Client: The site on Rex, a redox-sensing transcriptional repressor from Pirellulales bacterium, mixes greasy side chains, charged residues and loops with exposed backbone. How does a small helical binder cover the nonpolar parts while satisfying the polar ones?

The target is: MSPDSGKPKSGRDIKTLINDIENFLGYNDVSDAIVVGVGHLGEAFMRYKGFSEFGLNVLAGFDLDETKIGKKVDGKEIFSMDKMSNLISRLKVNIAILTVPSDAANAVSKLLVSSGIKAIWNFATIHLDVPEDIVVENVNLASSLAVLSHKLNKKILKENK

The starting minibinder, 63 residues long, is: SEIERLQSEIERILDRLLEIASDEDMKIVFKLAMYYDYSEYNEEMLEALLEEAEEVLEEFENQ

Structure prediction before any mutation:
């Protein structure tokens, strides 16, 4: 299996990440995106109003959880995963925010690529096996979690005294 | 179970934070949500996460 191509980048601002994706795609004033995996992080991305300042328009969410399908987050519907390929193709969606569980991330990324996605903002903490022409921005959870995890460890040690 | 209780409490707080956080404060919510969604849990880690989430919620509600 090929070695990973994503290096962790510490301290990235959300604004910087969005600008990098927009610069790569270059020619659109507005880029449409979808959220795939609507857990708490995915829902946060569906609610985040700051994307509009950078020309990023989150259209919809996708999930397998039947209790979520059909619901709306900030006026945006959560669709079944089996609708994803059709919606990407018909609406010409270029960007996917990937927030599925890590063990599903590679299968979903392959579906995204085959559906026409050009850029994946990967939060799933694993290497994605996708063609080289797909822009993948891997979020460095290790640096963010390392700070939070250190605080959690300190609290655990104090409570065990 | 205690793990299920802690998870339910953390999820309640995350839901509330998602409703009230300003765009500027959403970065803190992103970090908590990432940790909850992508970390493996034990009871000690969930207890510490709940305390952190409660502190953040208290700060947001005092804004």
């Amino acid at each position: 299996m090929s070695p990973d191509s994503g290096k962790p980048k510490s301290g990235r601002d959300i604004k910087t990440l969005i600008n990098d994706i927009e610069n790569f795609l270059g020619y659109n004033d507005v880029s449409d995106a979808i959220v795939v995996g609507v857990g708490h992080l995915g829902e946060a991305f569906m609610r985040y109003k700051g994307f509009s300042e950078f020309g990023l328009n989150v259209l919809a969410g996708f999930d397998l959880d039947e209790t979520k399908i059909g619901k709306k987050v900030d006026g945006k519907e959560i669709f079944s995963m089996d609708k994803m390929s059709n919606l990407i193709s018909r609406l010409k969606v270029n960007i996917a925010i990937l927030t599925v569980p890590s063990d599903a991330a590679n299968a979903v990324s392959k579906l995204l690529v085959s559906s026409g996605i050009k850029a994946i903002w990967n939060f799933a903490t694993i290497h994605l096996d996708v063609p080289e022409d797909i822009v993948v921005e891997n979020v460095n959870l290790a640096s963010s979690l390392a700070v939070l995890s250190h605080k959690l460890n300190k609290k655990i040690l104090k409570e065990n005294k | 179970s205690e793990i299920e209780r802690l998870q339910s409490e953390i999820e309640r707080i995350l839901d509330r934070l998602l409703e009230i956080a300003s765009d500027e404060d959403m970065k803190i919510v992103f970090k908590l949500a990432m940790y909850y969604d992508y970390s493996e849990y034990n009871e000690e880690m969930l207890e510490a996460l709940l305390e952190e989430a409660e502190e953040v919620l208290e700060e947001f509600e005092n804004q």

Consultant: We can approach that by comparing each variant with the baseline, the best design so far. The structures and binding effects are all computed, so treat them as plausible estimates rather than measurements.

At the start, binder helix 1 lies against target H40, E43 and A44. Helix 2 sets F30 and M34 on a hydrophobic patch around target L41 and brings Y38 to the loops. Helix 3 touches target L148 and L152.

Client: What does D23→F/Y36→H do in helix 2?

Consultant: Predicted binding is reduced. Binder D23 packs against target K49 and hydrogen-bonds to its backbone, while Y36 rests on target H40. Phenylalanine cannot make that bond, which may matter, but the variant has no reliable placement to inspect. The starting design stays.

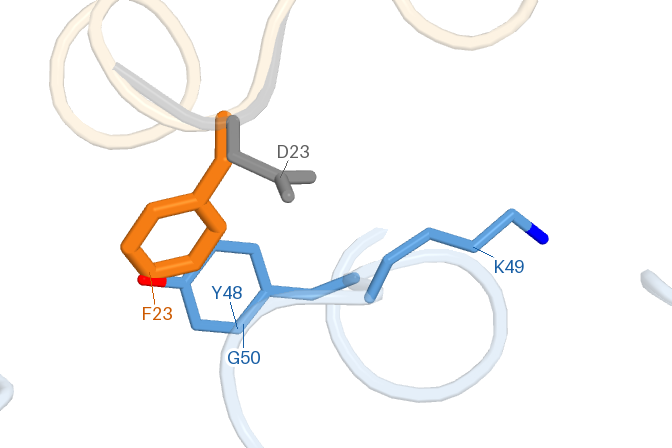
D23→F laid onto the earlier pose near target Y48, K49 and G50, with the old side chain gray, the new one orange and target residues blue. Dashes in these pictures mark polar contacts in a single prediction; the discussion ignores those that don't recur across predictions.

Client: And D37→H/Y38→Q, farther along that helix?

Consultant: This is predicted to boost binding, and it becomes the baseline. Binder D37 bonds to the backbone of target H40 and L41; H37 instead packs against L41, T99, V100 and F123 and bonds to the V100 backbone. That is partly the old territory of Y38, and Q38 now hydrogen-bonds to the backbone of target F123, V139 and L141.

Glutamine's amide both donates and accepts, which probably suits exposed backbone, though neither mutation is isolated. The binder also shifts: its F30 reaches target F51, its E40 bonds to S102, and D23 loses its backbone bond.

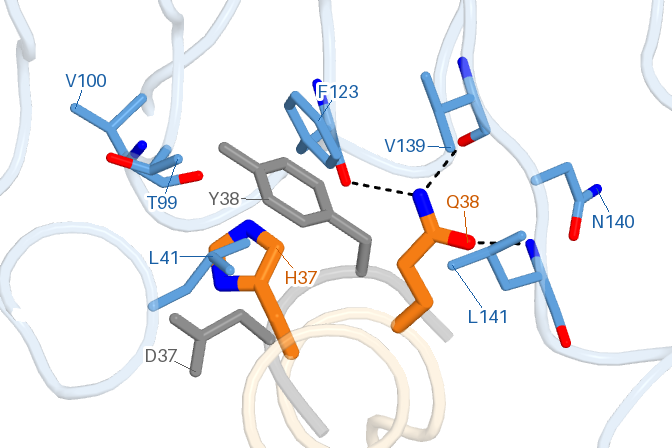
D37→H/Y38→Q, with the old binder laid onto the new pose, near target L41, V100, F123, V139 and L141.

Client: How about Y35→Q/L49→K?

Consultant: Predicted binding is much weaker, with no dependable pose. In the baseline, binder Y35 covers target L141, while L49 in helix 3 has no stable contact. Glutamine may cover a leucine poorly, and lysine could disturb the binder's own core.

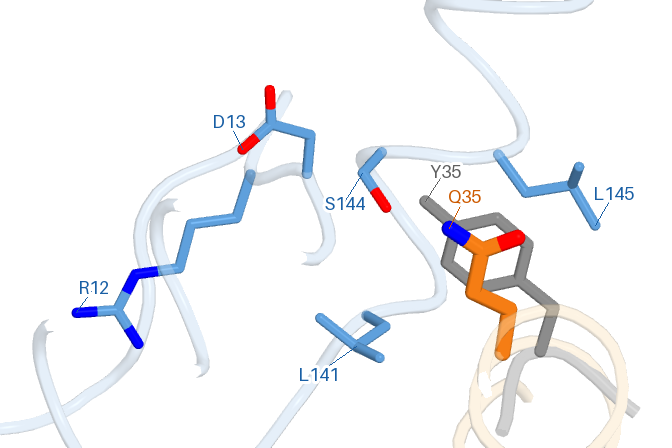
Y35→Q laid onto the earlier pose near target L141, S144 and L145.

Client: What happens with H37→M/M45→D?

Consultant: It is far inferior by the score, and its placement is uncertain. Methionine lacks the ring and hydrogen-bonding nitrogens that binder H37 offers around target V100. M45 in helix 3 only grazes target S143 and L145, but a charge there may also cost something.

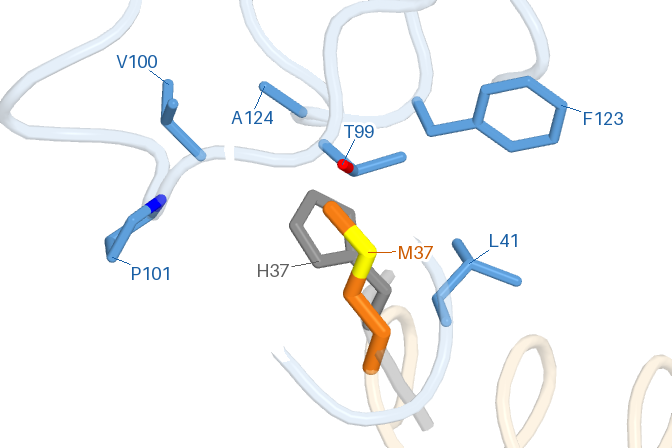
H37→M near target L41, T99, V100 and F123.

Client: And L18→W/L49→A?

Consultant: These are predicted to diminish binding greatly, leaving no trustworthy pose. Binder L18, in helix 1, fits against target H40, E43 and A44, and its backbone bonds to R47. Tryptophan may be too bulky there, while trimming L49 could loosen the helical bundle.

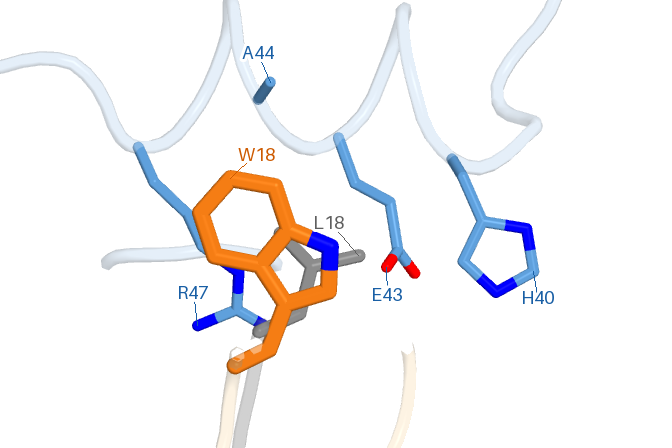
L18→W near target H40, E43, A44 and R47.

Client: What about H37→D/M45→A?

Consultant: Predicted binding is weaker, and the model cannot settle on a pose. Aspartate returns to binder position 37, now beside Q38 rather than tyrosine, so neither position offers a ring to target T99, V100 and F123. That could explain it, although M45 also loses its light contact.

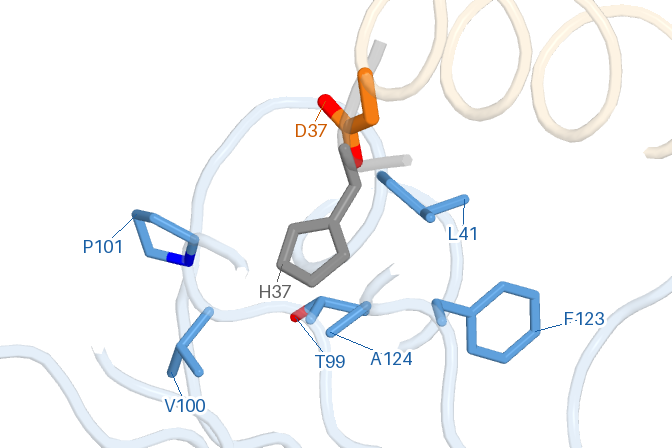
H37→D near target L41, T99, V100 and F123.

Client: How does L18→A/F30→Y fare?

Consultant: Predicted binding is sharply reduced, with no convincing placement. Binder F30 sits among target I14, L41, A44, F45 and F51, where a hydroxyl may lose water without finding a partner. Alanine at 18 also offers less surface to target H40, E43 and A44.

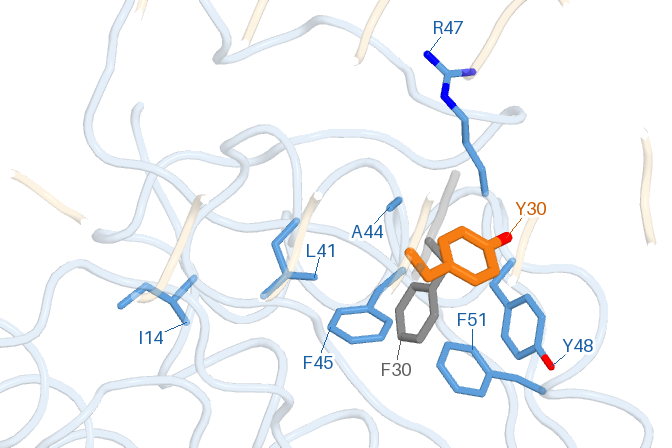
F30→Y near target I14, L41, A44, F45 and F51.

Client: Suppose we make Y35→R/Q38→E?

Consultant: That is far inferior by the score and gives no clear pose. Glutamate has the shape of binder Q38 but cannot normally donate hydrogen bonds, so it may clash with backbone carbonyls around target F123 and V139. Arginine meanwhile puts charge where Y35 covers target L141.

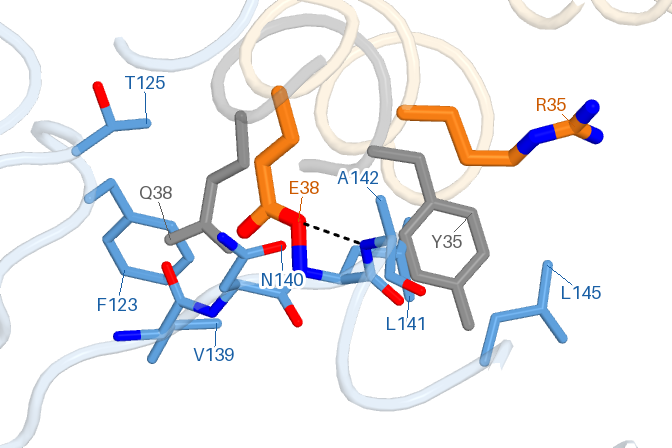
Y35→R/Q38→E near target F123, V139, L141 and L145.

Client: And E40→H/E52→R, in the loop and helix 3?

Consultant: Predicted binding is reduced. Binder E40 hydrogen-bonds to target S102 and T125, whereas histidine merely leans on T125. R52 loses the faint contact of E52 with target L148, and M45 gains packing on L145. A carboxylate probably suits those hydroxyls better.

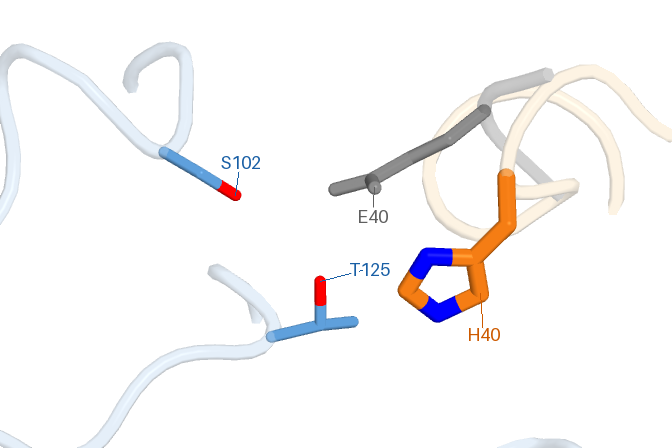
E40→H near target S102 and T125.

Client: What does L18→I/E19→L do in helix 1?

Consultant: Predicted binding is much weaker, and the pose is unresolved. Isoleucine branches nearer the backbone than leucine, so it may fit target H40, E43 and A44 differently and favor the helix less. Binder E19 only brushes target R47, but leucine removes any charge attraction.

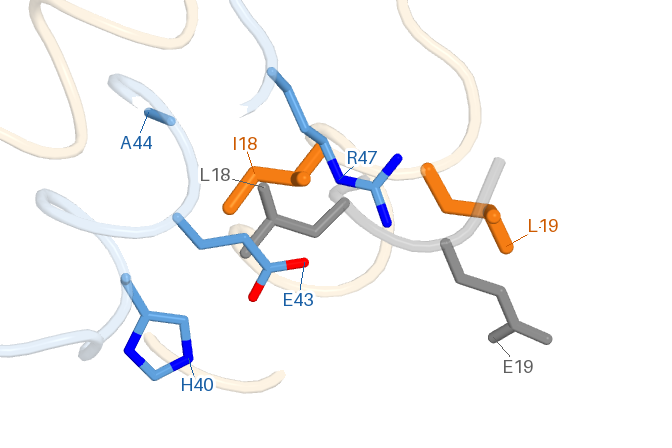
L18→I/E19→L near target H40, E43, A44 and R47.

Client: How about E11→Y/D23→K?

Consultant: The pair is predicted to diminish binding strongly, and no reliable pose emerges. Baseline D23 forms a salt bridge with target K49, so lysine would plausibly turn attraction into repulsion. Tyrosine also adds bulk where binder E11 meets target H40.

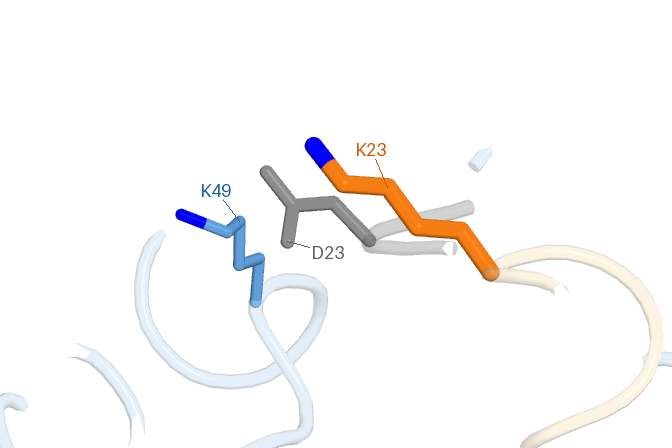
D23→K near target K49.

Client: And F30→Y/Q38→R?

Consultant: Predicted binding is greatly reduced, again without a credible placement. Binder position 30 brings a hydroxyl to the hydrophobic patch. Arginine is longer than Q38 and only donates hydrogen bonds, so it may not match the backbone at target F123, V139 and L141. Either could be responsible.

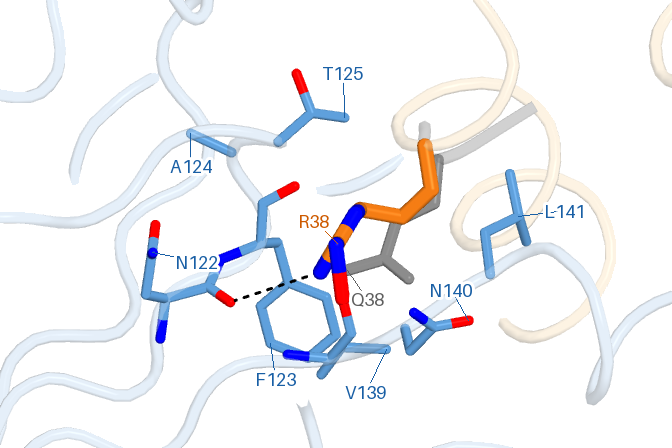
Q38→R near target F123, T125, V139 and L141.

Client: What about L14→I/D15→N?

Consultant: It is inferior by the score. In binder helix 1, isoleucine still packs on target H40 and asparagine still bonds to it. The losses lie elsewhere: binder F30 leaves target F51, H37 loses its V100 bond, and E40 its S102 bond. The local contacts don't explain why.

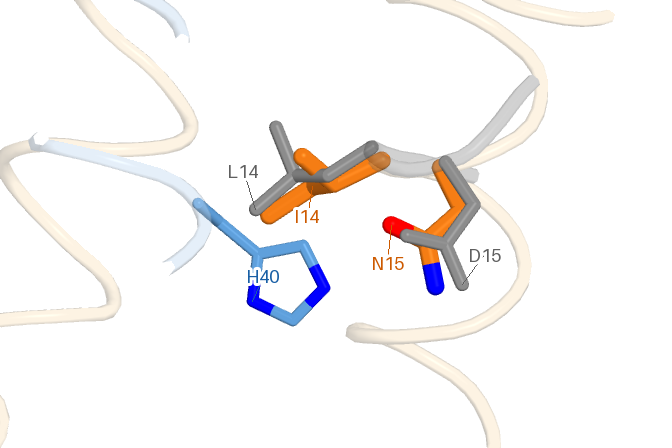
L14→I/D15→N near target H40.

Client: And F30→I/K31→F, in the middle of helix 2?

Consultant: Predicted binding is greatly improved, making this the baseline. Binder I30 keeps target I14, A44 and F45, gives up L41 and F51, and gains Y48. K31 has no lasting contact, but F31 packs on target I14 and L141, and the pose shifts. A compact branched residue beside a new ring probably covers the patch more fully, though the credit belongs to the pair.

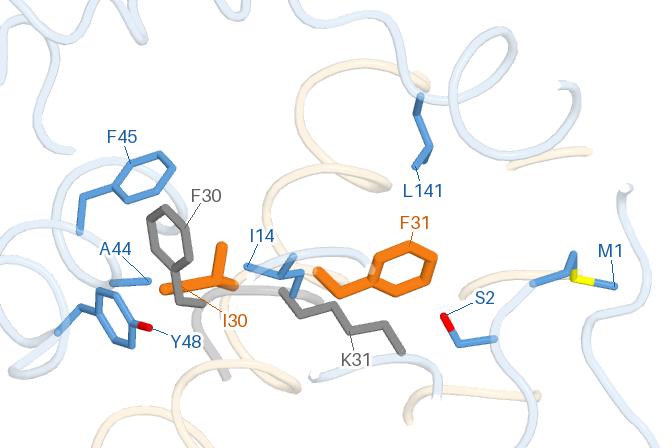
F30→I/K31→F near target I14, A44, F45, Y48 and L141.

Client: What follows from Y35→F/A48→I?

Consultant: Predicted binding is weaker. Binder F35 packs on target L141 just as tyrosine does, and position 48 in helix 3 has no regular contact either way. Binder E40 loses its bond to target S102, but the mutated residues' contacts offer no explanation.

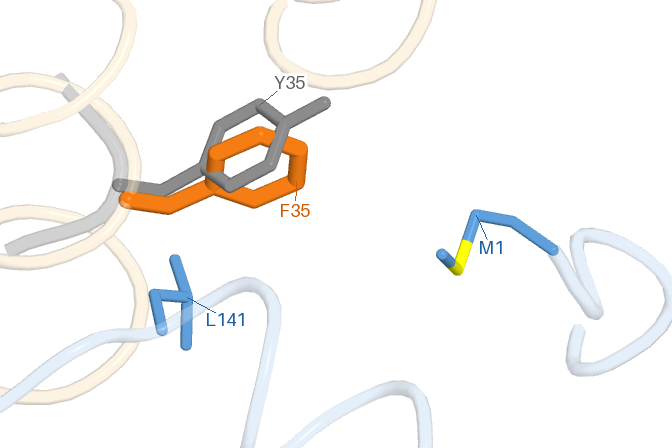
Y35→F near target M1 and L141.

Client: How does L14→T/K27→D fare?

Consultant: It is predicted to diminish binding. Binder T14 still touches target H40. D27 trades the packing of lysine on target Y48 for a salt bridge to K151. Helix 1 gains contacts with target H40 and R47, but binder M26 leaves Y48 and H37 stops packing on V100. The new polar contacts apparently don't repay the lost packing.

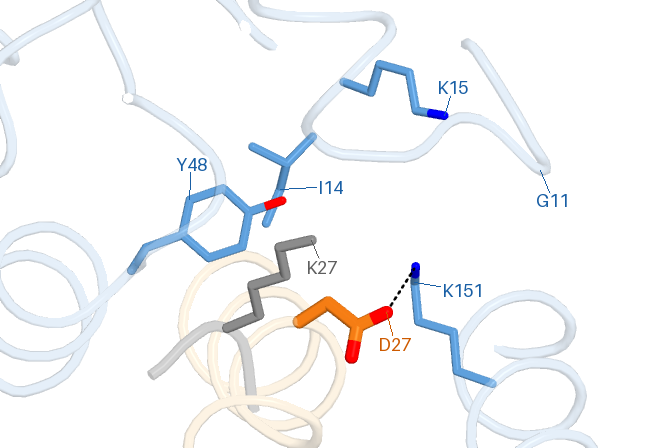
K27→D near target I14, K15, Y48 and K151.

Client: And L18→R/I30→V?

Consultant: Predicted binding is far weaker. Binder R18 gains a salt bridge to target E43 and a backbone bond to R47, but gives up leucine's packing on H40 and A44. The shorter V30 no longer reaches target I14. As the pose shifts, binder M26 leaves Y48 and A33 leaves H40. Close nonpolar fit seems worth more here than an exposed charge pair.

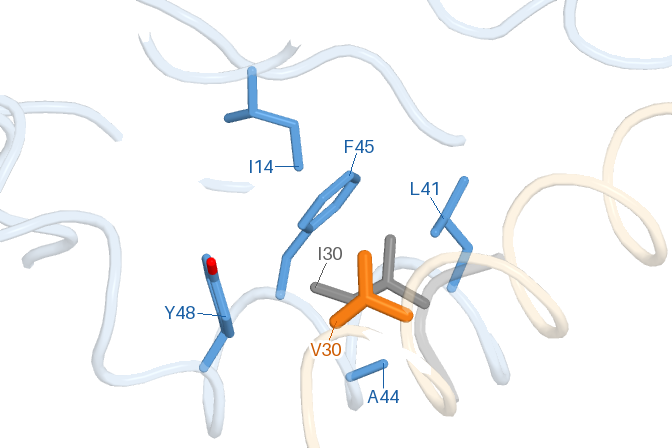
I30→V near target I14, A44, F45 and Y48.

Client: What about L14→M/E52→L?

Consultant: That is far inferior by the score. Binder M14 keeps target H40, and L52 packs on target S149 and L152, where glutamate has no steady partner. The binder's L18 gains a backbone bond to R47, yet M26 and A33 again lose Y48 and H40. The new helix 3 contact may pull against the main interface.

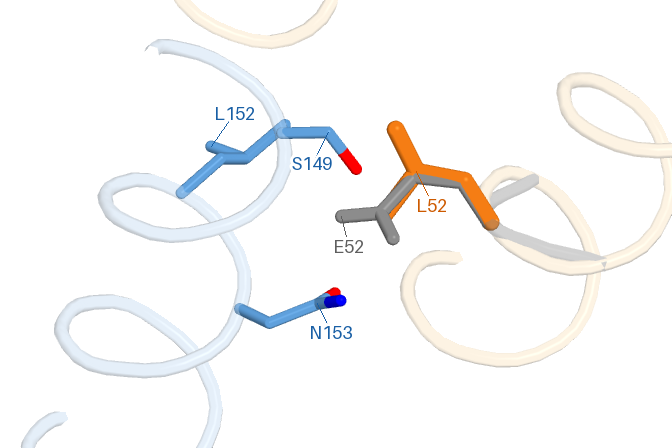
E52→L, with the old binder laid onto the new pose, near target S149, L152 and N153.

Client: And H37→K/E40→Y?

Consultant: Predicted binding is reduced. Binder K37 bonds to the backbone of target T99 and V100 and touches F123, but lacks histidine's packing on L41 and V100. Y40 loses the bonds to target S102 and T125. The pose shifts, costing binder K27 its Y48 contact and Q38 its F123 bond. Backbone bonding alone seemingly doesn't replace the ring, though the loop change clouds that reading.

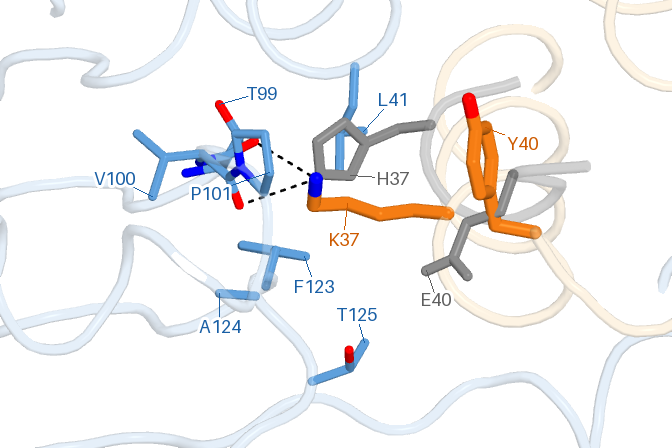
H37→K/E40→Y near target L41, T99, V100, F123 and T125.

Client: Which design comes out best overall?

Consultant: The one carrying F30→I/K31→F/D37→H/Y38→Q. Its predicted binding is much stronger than the starting design's, and its interface is modelled with confidence.

Its sequence is: SEIERLQSEIERILDRLLEIASDEDMKIVIFLAMYYHQSEYNEEMLEALLEEAEEVLEEFENQ

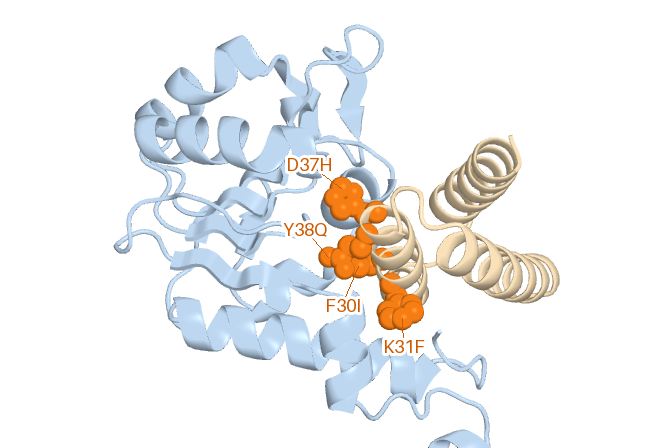
The whole final complex, with the target pale blue, the binder pale orange and side chains that differ from the start as orange spheres.

Client: So what does this target want from a binder?

Consultant: The predictions favor a helix 2 that pairs hydrophobic cover with precise hydrogen bonds, though paired mutations make each position's preference an inference. Binder I30, F31, M34 and Y35 supply branched, aromatic and flexible side chains for target I14, L41, A44, F45, F123 and L141, while M26 and K27 cover Y48. At the target's loops, the favored binder groups are a hydrogen-bonding ring at 37, a neutral amide at 38 and a carboxylate at 40, facing S102 and T125. Around the edge, they are leucines at 14 and 18 against target H40 and an acid at 23 near K49.

The predictions disfavor variants with tyrosine or valine at binder position 30, a charge at 38, a nonaromatic residue at 35 or lysine at 23. They also argue against reshaping L18, or gaining a peripheral salt bridge or helix 3 contact at the expense of packing on target H40 and Y48.